Interviewer: What is the target, and where does the binder sit on it?

Designer: It is a TonB-like protein from Flavobacterium, possibly just one domain. The site spans several strands, a helix and nearby loops. All structures and outcomes here come from modelling, and none has been checked by experiment.

Interviewer: The target sequence is: MKKNLLLFIFLISSISTIAQKTIEYNGEKINSLDENNNQTGIWKLFDEKNNVLISCEFKGGKLIGDTKFYKNSMLIASFNNDDKLEIYKDSKTIICNYYRKEDNSQTLIDTKGKELDSDVIKYYAQAAEVMPMFYGGVSKLYEFIGNNFNSSGNKGKLKIQFYIDPKGFATQVEIKESTNPKLNDEAIRVMNLLPRWQPAHQGGAFVKCPYIIPITIN

The binder, a nanobody numbered sequentially along its chain, starts as: QVQLVESGGGSVQAGGSLRLSCAASGQDFLINAVGWFRQAPGKEREGVAALGTLSGFTYYADSVKGRFTVSLDNAKNTVYLQMNSLKPEDTALYYCAASRGPFLSALLGGKVDYWGQGTQVTVSA

The two are predicted to dock like this:
């Protein structure tokens, strides 16, 4: 009985997962995954005010063309698949590359191997570092949790730790703190229902990024 | 909640070296950027060096490039600033800082979540 119910729920979830493979945001269909969960089509990352910061395109999980970086609706940088970055500042094009040092830190170097001036690095960074975001903002995240959380009359406070992966999935859910362990299994269940998020993008790549959320159940 | 405590400051002759340490007590899983600021007498506080904890991306003020190195020891929860070839112009109160936001736009854009109390560095001619 319970196995057959879980199979039925899984089939319904598979249909919902197909619908979740494409994000509809600001009137656009973006951030799509293909049937193999590889990135495909147009991908866009936004700031908290719905301004585009990053735009790129995938086919079969591989970037095609340039990644574009924007601030205030202006193109400020472009990054190609050959690790060549162009920064557009003060009507000049600064050609540079990411350079990873032996200690695994990284910076930007020009065509002469010199680290870029600090004002150029700051100018680029205003768009190049994107944090994960629940679509619609943190209030919509709490609304989602509230709509799906069945406390069964239990009360408490939790801190839930997880990661947003490069494709926007919430993963590795852990209860970091809990004042009432009776809430823990329900909290994990609800977090595993999270739809895809906007992923983080830093250092020229989509990256796995940690997240923690406090929840109070009254 | 994180408390940042600096050490390693002091007096040194020009051309010398110092290593500042910043020990973090407590944990904040969301810290994405760590770094160092300084404030010289009569000047505004300025960012000196910073490190993104996810990407390893670094920032250095132009006046310290090639002389200063920021690093993070995750096992010891400690941020370091190695300062070589020190100049009298490096004399300042040095602050450790950490931020939850994006590496440079949050830390150097004025959204610092945690500050240390500062440690004095004095470089004599």
């Amino acid at each position: 009985m319970k196995k057959n119910l879980l199979l039925f729920i899984f089939l319904i979830s598979s249909i919902s997962t197909i619908a979740q493979k494409t994000i509809e945001y600001n009137g656009e269909k973006i951030n799509s995954l293909d049937e193999n969960n590889n990135q495909t089509g147009i991908w866009k990352l936004f700031d908290e005010k719905n301004n585009v910061l990053i735009s790129c395109e995938f086919k079969g999980g591989k970037l095609i063309g340039d990644t574009k970086f924007y601030k205030n609706s202006m193109l400020i940088a472009s990054f190609n698949n050959d690790d060549k970055l162009e920064i557009y500042k003060d009507s000049k094009t600064i050609i540079c590359n990411y350079y990873r040092k032996e200690d695994n830190s990284q910076t930007l170097i020009d065509t002469k191997g010199k680290e870029l001036d600090s004002d150029v690095i700051k100018y680029y960074a205003q768009a190049a570092e994107v944090m994960p975001m629940f679509y619609g903002g943190v209030s919509k995240l709490y609304e989602f949790i509230g709509n799906n959380f069945n406390s069964s009359g239990n009360k408490g406070k939790l801190k839930i730790q997880f990661y947003i992966d490069p494709k926007g999935f919430a993963t590795q859910v852990e209860i970091k703190e809990s004042t009432n362990p009776k809430l823990n299994d329900e909290a994990i269940r609800v977090m595993n229902l999270l739809p895809r998020w906007q992923p983080a993008h830093q250092g020229g790549a989509f990256v796995k990024c940690p997240y923690i959320i406090p929840i109070t159940i009254n | 909640q994180v408390q940042l405590v600096e050490s390693g400051g002091g007096s040194v002759q020009a051309g010398g070296s110092l290593r500042l340490s910043c020990a973090a007590s407590g944990q904040d899983f969301l810290i994405n950027a760590v770094g160092w600021f300084r404030q010289a007498p009569g000047k505004e506080r300025e960012g000196v060096a910073a490190l993104g904890t996810l990407s390893g991306f670094t920032y250095y003020a132009d006046s310290v490039k090639g002389r200063f190195t920021v690093s993070l020891d995750n096992a010891k929860n400690t941020v370091y600033l190695q300062m070589n070839s020190l100049k009298p112009e490096d004399t300042a109160l040095y602050y450790c800082a950490a931020s939850r936001g994006p590496f440079l736009s949050a830390l150097l854009g004025g959204k610092v979540d945690y500050w240390g109390q500062g440690t004095q560095v004095t470089v004599s001619a």

We begin with p.Phe29Trp, p.Asn32Glu, p.Ser55Lys and p.Phe103Leu. What happens?

Designer: Predicted binding is greatly reduced, and no reliable pose emerges. Originally, the binder's Phe29 in CDR1 lies against target Gln161, Tyr163 and Pro210, while Asn32 grazes Met131. Ser55 in CDR2 and Phe103 in CDR3 make backbone hydrogen bonds to target Gln106 and Glu129, respectively. No single substitution can be blamed.

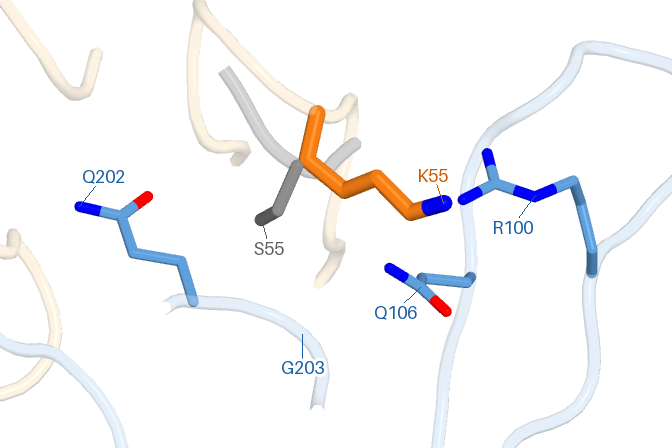
The p.Ser55Lys variant is laid onto the earlier pose near target Arg100, Gln106 and Gln202, with the old side chain gray, the new one orange and target residues blue. Only one of the repeated predictions is pictured each time, with dashes for its possible hydrogen bonds; a bond that most other predictions lack is treated as absent in the text.

Interviewer: What about p.Thr58Tyr in CDR2?

Designer: The modelled interaction gets weaker. Tyrosine keeps the backbone pairing with target Gln106 and adds hydrogen bonds to Lys101 and Glu115, but loses threonine's additional bond to the Gln106 backbone. That short-range bond may matter more than the new contacts.

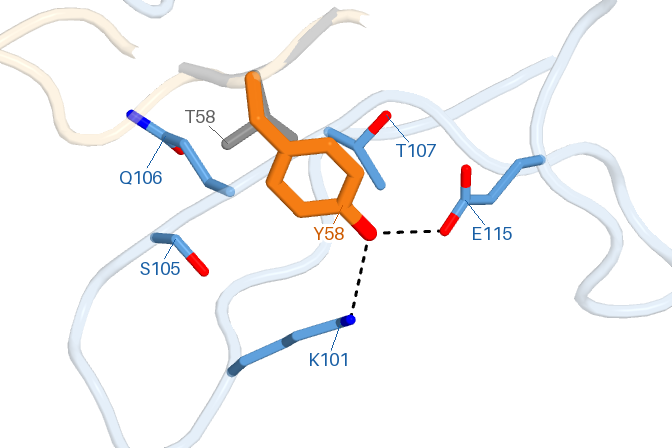
The p.Thr58Tyr substitution is shown with target Lys101, Gln106 and Glu115.

Interviewer: And its neighbour, with p.Phe57Tyr?

Designer: Predicted binding is sharply reduced, leaving no trustworthy pose. Phe57 nestles among target Tyr98, Gln106, Thr107, Leu108 and Ile121. Tyrosine adds only a hydroxyl, so I infer that this largely hydrophobic pocket lacks room or a partner for it.

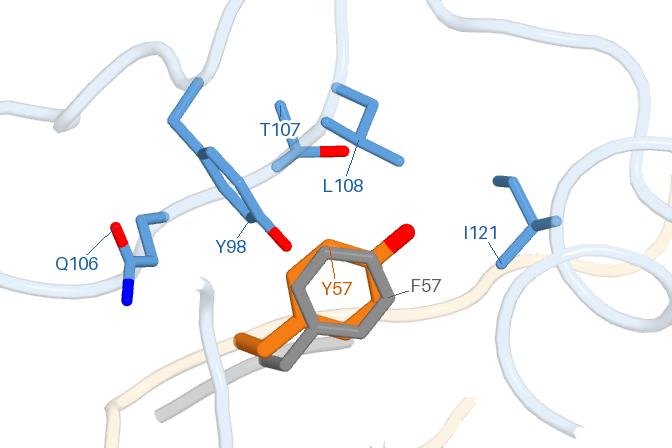
Target Tyr98, Leu108 and Ile121 are drawn around p.Phe57Tyr.

Interviewer: How does p.Gly101Leu in CDR3 fare?

Designer: Predicted binding is essentially unchanged. Glycine has no lasting contact, and leucine reaches target Met131 without evident benefit. The starting design remains the running best.

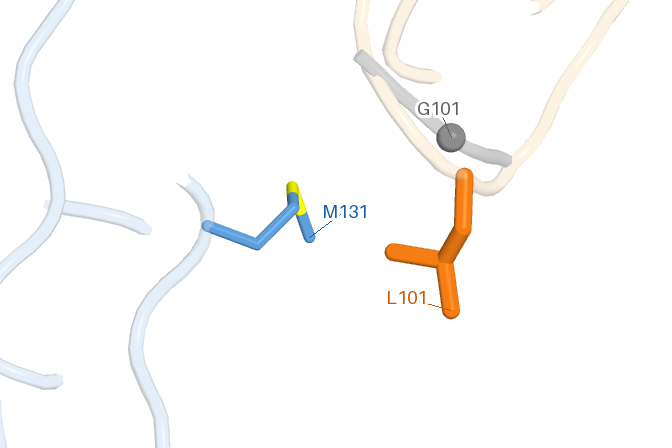
The p.Gly101Leu substitution appears with target Met131.

Interviewer: Next come p.Leu54Ile, p.Arg100Leu, p.Phe103Leu and p.Leu104Ser together.

Designer: The modelled interaction gets stronger, and all four carry forward. In CDR2, Ile54 keeps target Pro210 but lets go of Gln202 and Cys209. In CDR3, Leu100 only brushes Met131, as arginine did, and Leu103 loosens its hold on Glu129. Ser104 gives up Ile121 and Glu129 but hydrogen-bonds to the backbone of helical Ala125. Elsewhere, binder Asp28 gains a salt bridge with target Lys159, and binder Tyr59 reaches Ile121. The credit belongs to the set.

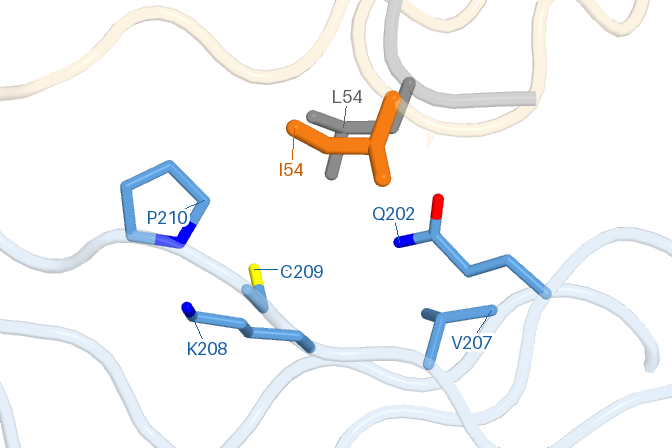
The p.Leu54Ile substitution is shown with target Gln202, Cys209 and Pro210.

Interviewer: On that new running best, what does p.Phe57Ile do?

Designer: It reduces predicted binding. Isoleucine loses the pocket contacts and merely skims target Gln106, Ala128 and Glu129. A short, branched side chain probably cannot fill the space that a flat ring does.

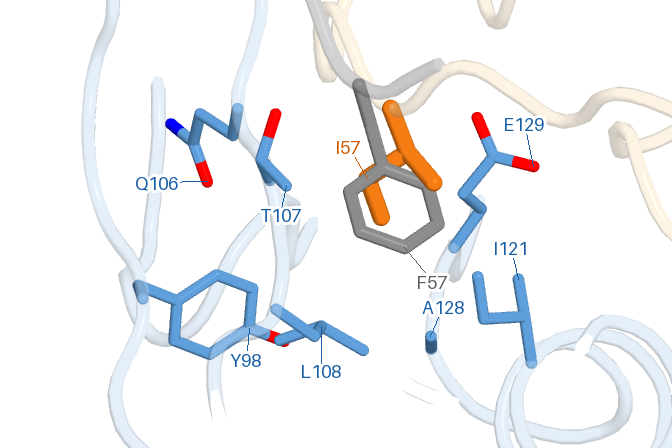
Target Tyr98, Gln106, Leu108 and Glu129 are drawn with p.Phe57Ile.

Interviewer: Suppose p.Phe57Ile comes with p.Leu30Phe, p.Gly101Met and p.Pro102Ser.

Designer: Then the modelled interaction gets much weaker. Phe30 in CDR1 keeps leucine's contacts with target Pro210 and Ile212, but Ile57 again vacates the pocket. Met101 finds no stable partner, and Ser102 trades proline's packing against Met131 for a faint touch on Glu129. The losses may add up, though their shares are unclear.

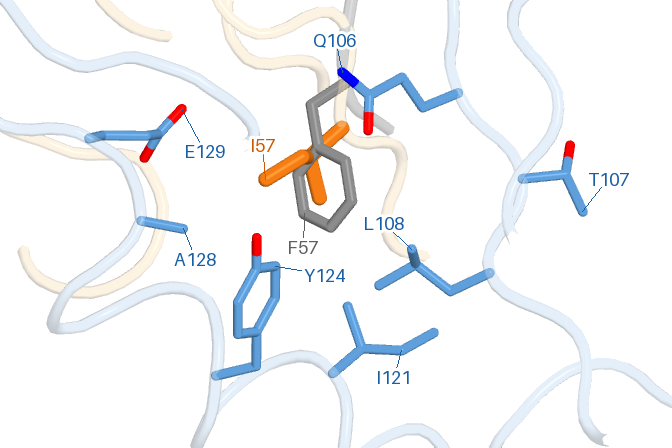
Here p.Phe57Ile is shown with target Gln106, Leu108, Ile121 and Tyr124.

Interviewer: What follows from p.Ser55Phe?

Designer: Predicted binding is improved, making this the running best. Position 55 loses hydrogen bonds to target Gln106 and Glu129 but still rests against Gln202, and binder Asp28 picks up target Pro214. Perhaps the ring buries enough surface to repay those bonds.

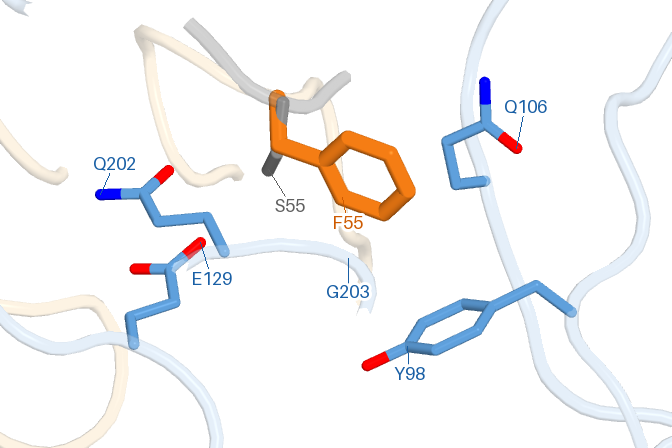
The p.Ser55Phe substitution appears with target Gln106, Glu129 and Gln202.

Interviewer: Take p.Asn32Leu, p.Ile54Leu, p.Phe55Ser and p.Gly101Glu as one step.

Designer: The modelled interaction gets weaker. Leu32 stays on target Met131, Leu54 adds Gln202, and Ser55 recovers its backbone bond to Gln106, while Glu101 holds nothing. However, binder Gln27 loses its backbone bond to target Lys159, and Asp28 leaves Pro214 and sits near the like-charged Glu177. A poorer fit of CDR1 may contribute.

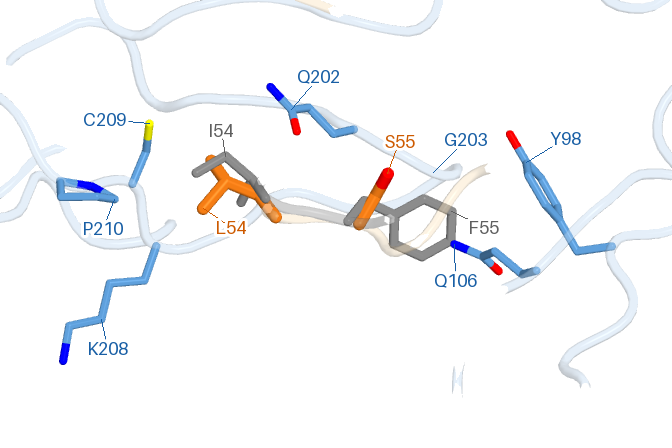
Both p.Phe55Ser and p.Ile54Leu are shown with target Gln106, Gln202 and Pro210.

Interviewer: And p.Ile54Leu by itself?

Designer: Predicted binding is reduced. Both residues lie against target Cys209 and Pro210, so the contacts do not explain it. Isoleucine's branching near the backbone may suit this version of the loop better.

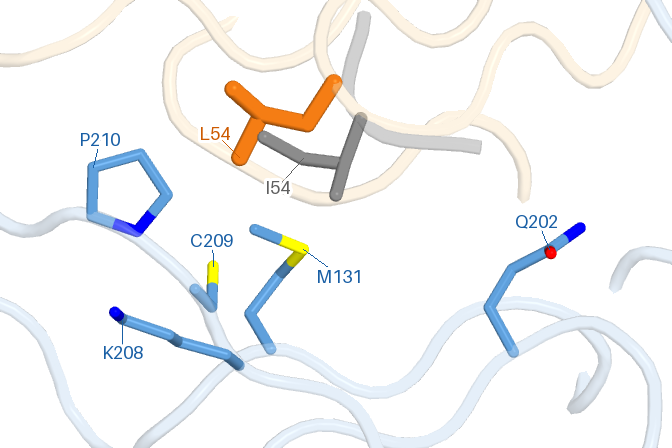
Target Cys209 and Pro210 are drawn with p.Ile54Leu.

Interviewer: What if p.Ile54Leu is joined by p.Gln27Pro, p.Thr58Ile and p.Tyr59Phe?

Designer: The modelled interaction gets far weaker, with no dependable pose. In the running best, Gln27 bonds to target Lys159, Thr58 to Gln106, and Tyr59 leans on Ser118 and Lys122 in the helix. Proline constrains the backbone, and the substitutions at 58 and 59 each remove a hydroxyl. Any of these could add to the cost of Leu54.

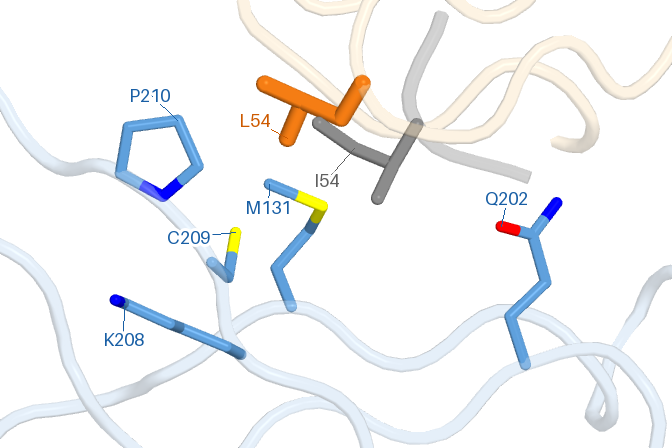
This view shows p.Ile54Leu with target Met131, Cys209 and Pro210.

Interviewer: Consider p.Phe29Leu, p.Ile54Phe, p.Phe55Ser and p.Phe57Asn.

Designer: Predicted binding is heavily reduced, and the pose is uncertain. This step removes the rings that meet target Pro214, Gln202 and the Leu108 pocket, and adds bulk beside Pro210. Polar Asn57 is a plausible suspect, but it is not isolated.

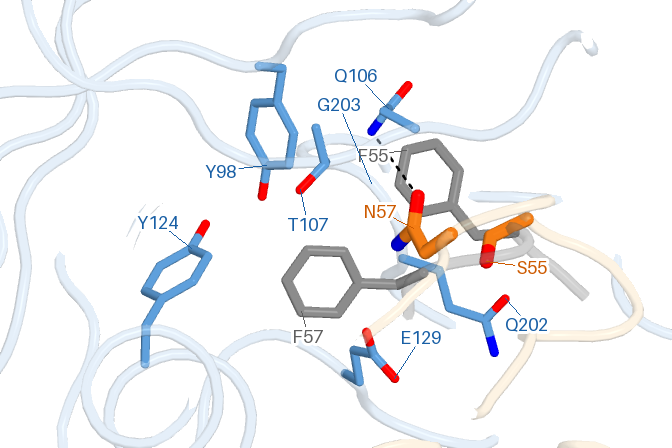
The p.Phe57Asn and p.Phe55Ser substitutions appear with target Tyr98, Gln106 and Gln202.

Interviewer: How does p.Phe57Ile alone behave now that the binder has Phe55?

Designer: The modelled interaction gets much weaker. Isoleucine touches target Gln106 and Gln202 but abandons Tyr98, Thr107, Leu108 and Ile121. Binder Thr58 gains target Ser105, yet neither that nor the nearby ring appears to replace the filled pocket.

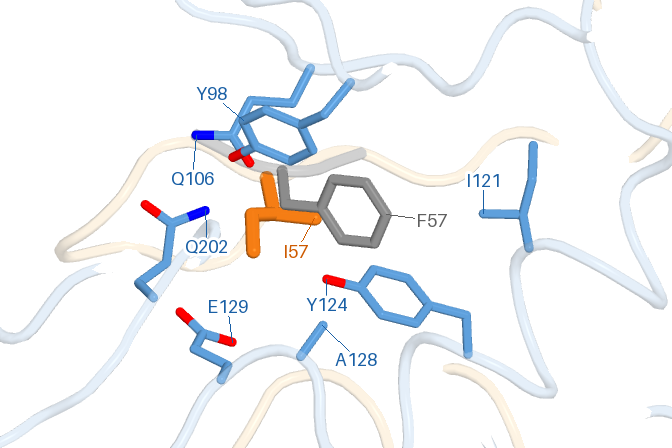
Target Tyr98, Gln106, Ile121 and Gln202 are shown with p.Phe57Ile.

Interviewer: What about p.Phe29Tyr, p.Leu30Phe, p.Ile54Leu and p.Phe55Ser?

Designer: Predicted binding is about the same, so the running best stays. Tyr29, Phe30 and Leu54 keep their predecessors' partners, although Asp28 loses target Pro214. Binder Ser55 hydrogen-bonds to target Gln106, Glu129 and Gln202, binder Asn32 to the latter two, and Ser104 to the Ala125 backbone. This polar network may offset the loss of Ile54 and Phe55.

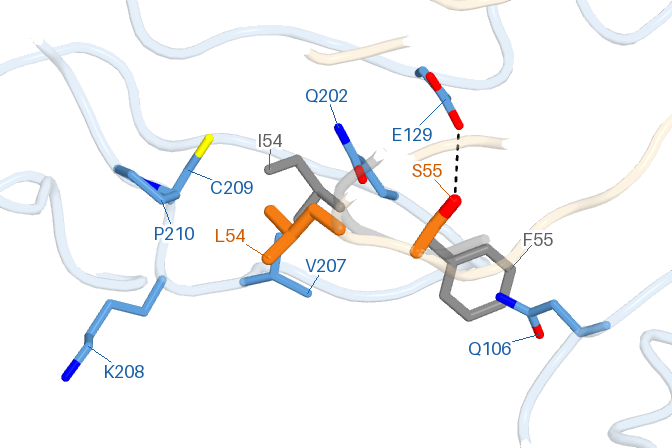
Here p.Phe55Ser and p.Ile54Leu are drawn with target Gln106, Glu129, Gln202 and Pro210.

Interviewer: And p.Phe29Leu with p.Ile54Leu, p.Phe55Ser and p.Gly101Glu?

Designer: That combination reduces predicted binding. Ser55 bonds to target Gln106 and Glu129, but Leu54 loses Pro210, and neither Leu29 nor Glu101 holds a contact. Binder Gln27 and Asp28 both release target Lys159, and Asp28 also leaves Pro214. This suggests that CDR1's grip matters, without showing which substitution loosens it.

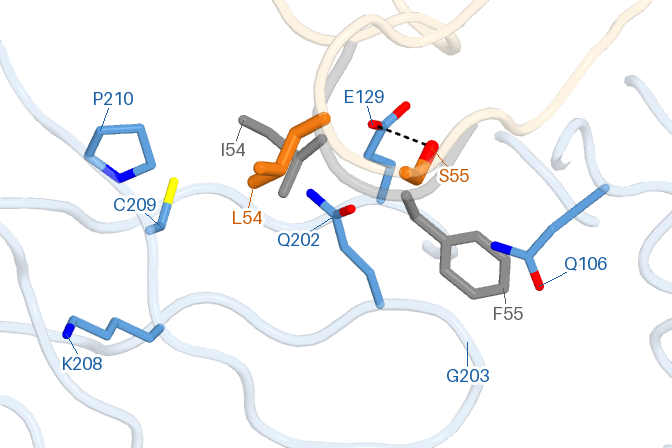
Target Gln106, Glu129, Cys209 and Pro210 appear with p.Phe55Ser and p.Ile54Leu.

Interviewer: What does p.Leu108Asp in CDR3 do?

Designer: The modelled interaction gets stronger, and the substitution is kept. Leucine lay against target Lys122, whereas aspartate has no persistent contact, and binder Lys111 comes near the like-charged target Lys71. These contacts do not account for the gain. Long-range attraction to Lys122 is conceivable, but no salt bridge appears.

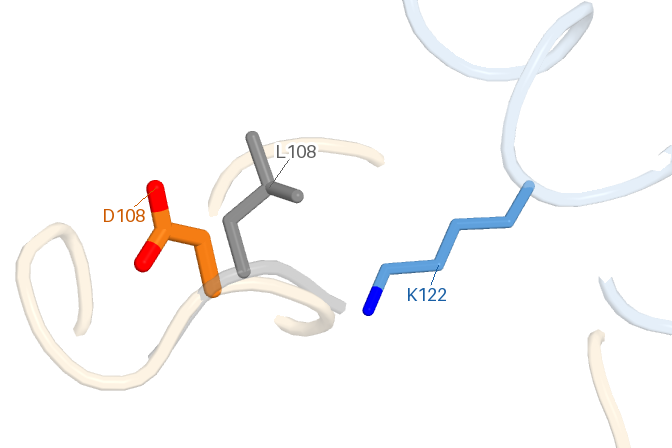
The p.Leu108Asp substitution is shown with target Lys122.

Interviewer: Which design is best overall?

Designer: The one carrying p.Leu54Ile, p.Ser55Phe, p.Arg100Leu, p.Phe103Leu, p.Leu104Ser and p.Leu108Asp. Its predicted binding is greatly improved over the start, and its interface is modelled with confidence. Its sequence is: QVQLVESGGGSVQAGGSLRLSCAASGQDFLINAVGWFRQAPGKEREGVAALGTIFGFTYYADSVKGRFTVSLDNAKNTVYLQMNSLKPEDTALYYCAASLGPLSSALDGGKVDYWGQGTQVTVSA

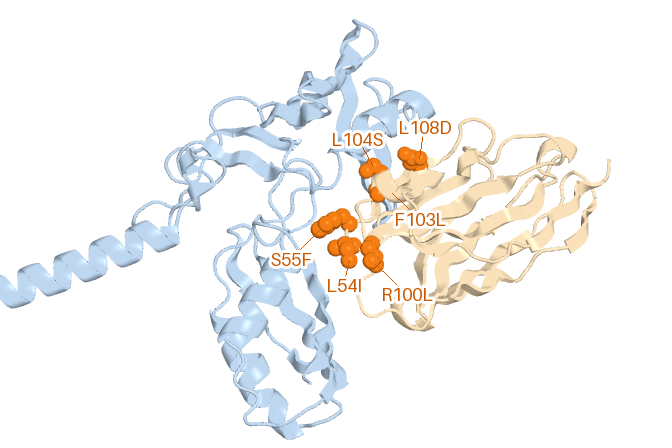
The whole final complex shows the target in pale blue, the binder in pale orange and the side chains that differ from the start as orange spheres.

Interviewer: So what does this target want from a binder?

Designer: The predictions favor an interface centred on CDR2. Phenylalanine at 57 fills the pocket by target Leu108 and Ile121, while Gly56 and Thr58 pair with the Gln106 backbone. Isoleucine suits position 54 against Pro210. Phenylalanine suits 55, where it finally covers target Met131, Gln202, Val207 and Cys209, although serine can serve in another combination.

In CDR1, they favor keeping Gln27 and acidic Asp28 at target Lys159, with an aromatic residue at 29 against Pro214. Binder Tyr59, framework Asp62 and Leu107 hold the target helix, and Pro102 and Leu103 meet the Glu129 loop. Aspartate is preferred to leucine at binder position 108, for unclear reasons.

Avoid tyrosine or isoleucine at 57, tyrosine at 58, a lone return to leucine at 54, and combinations that pull CDR1 off Lys159. Extra contacts alone do not guarantee better predicted binding.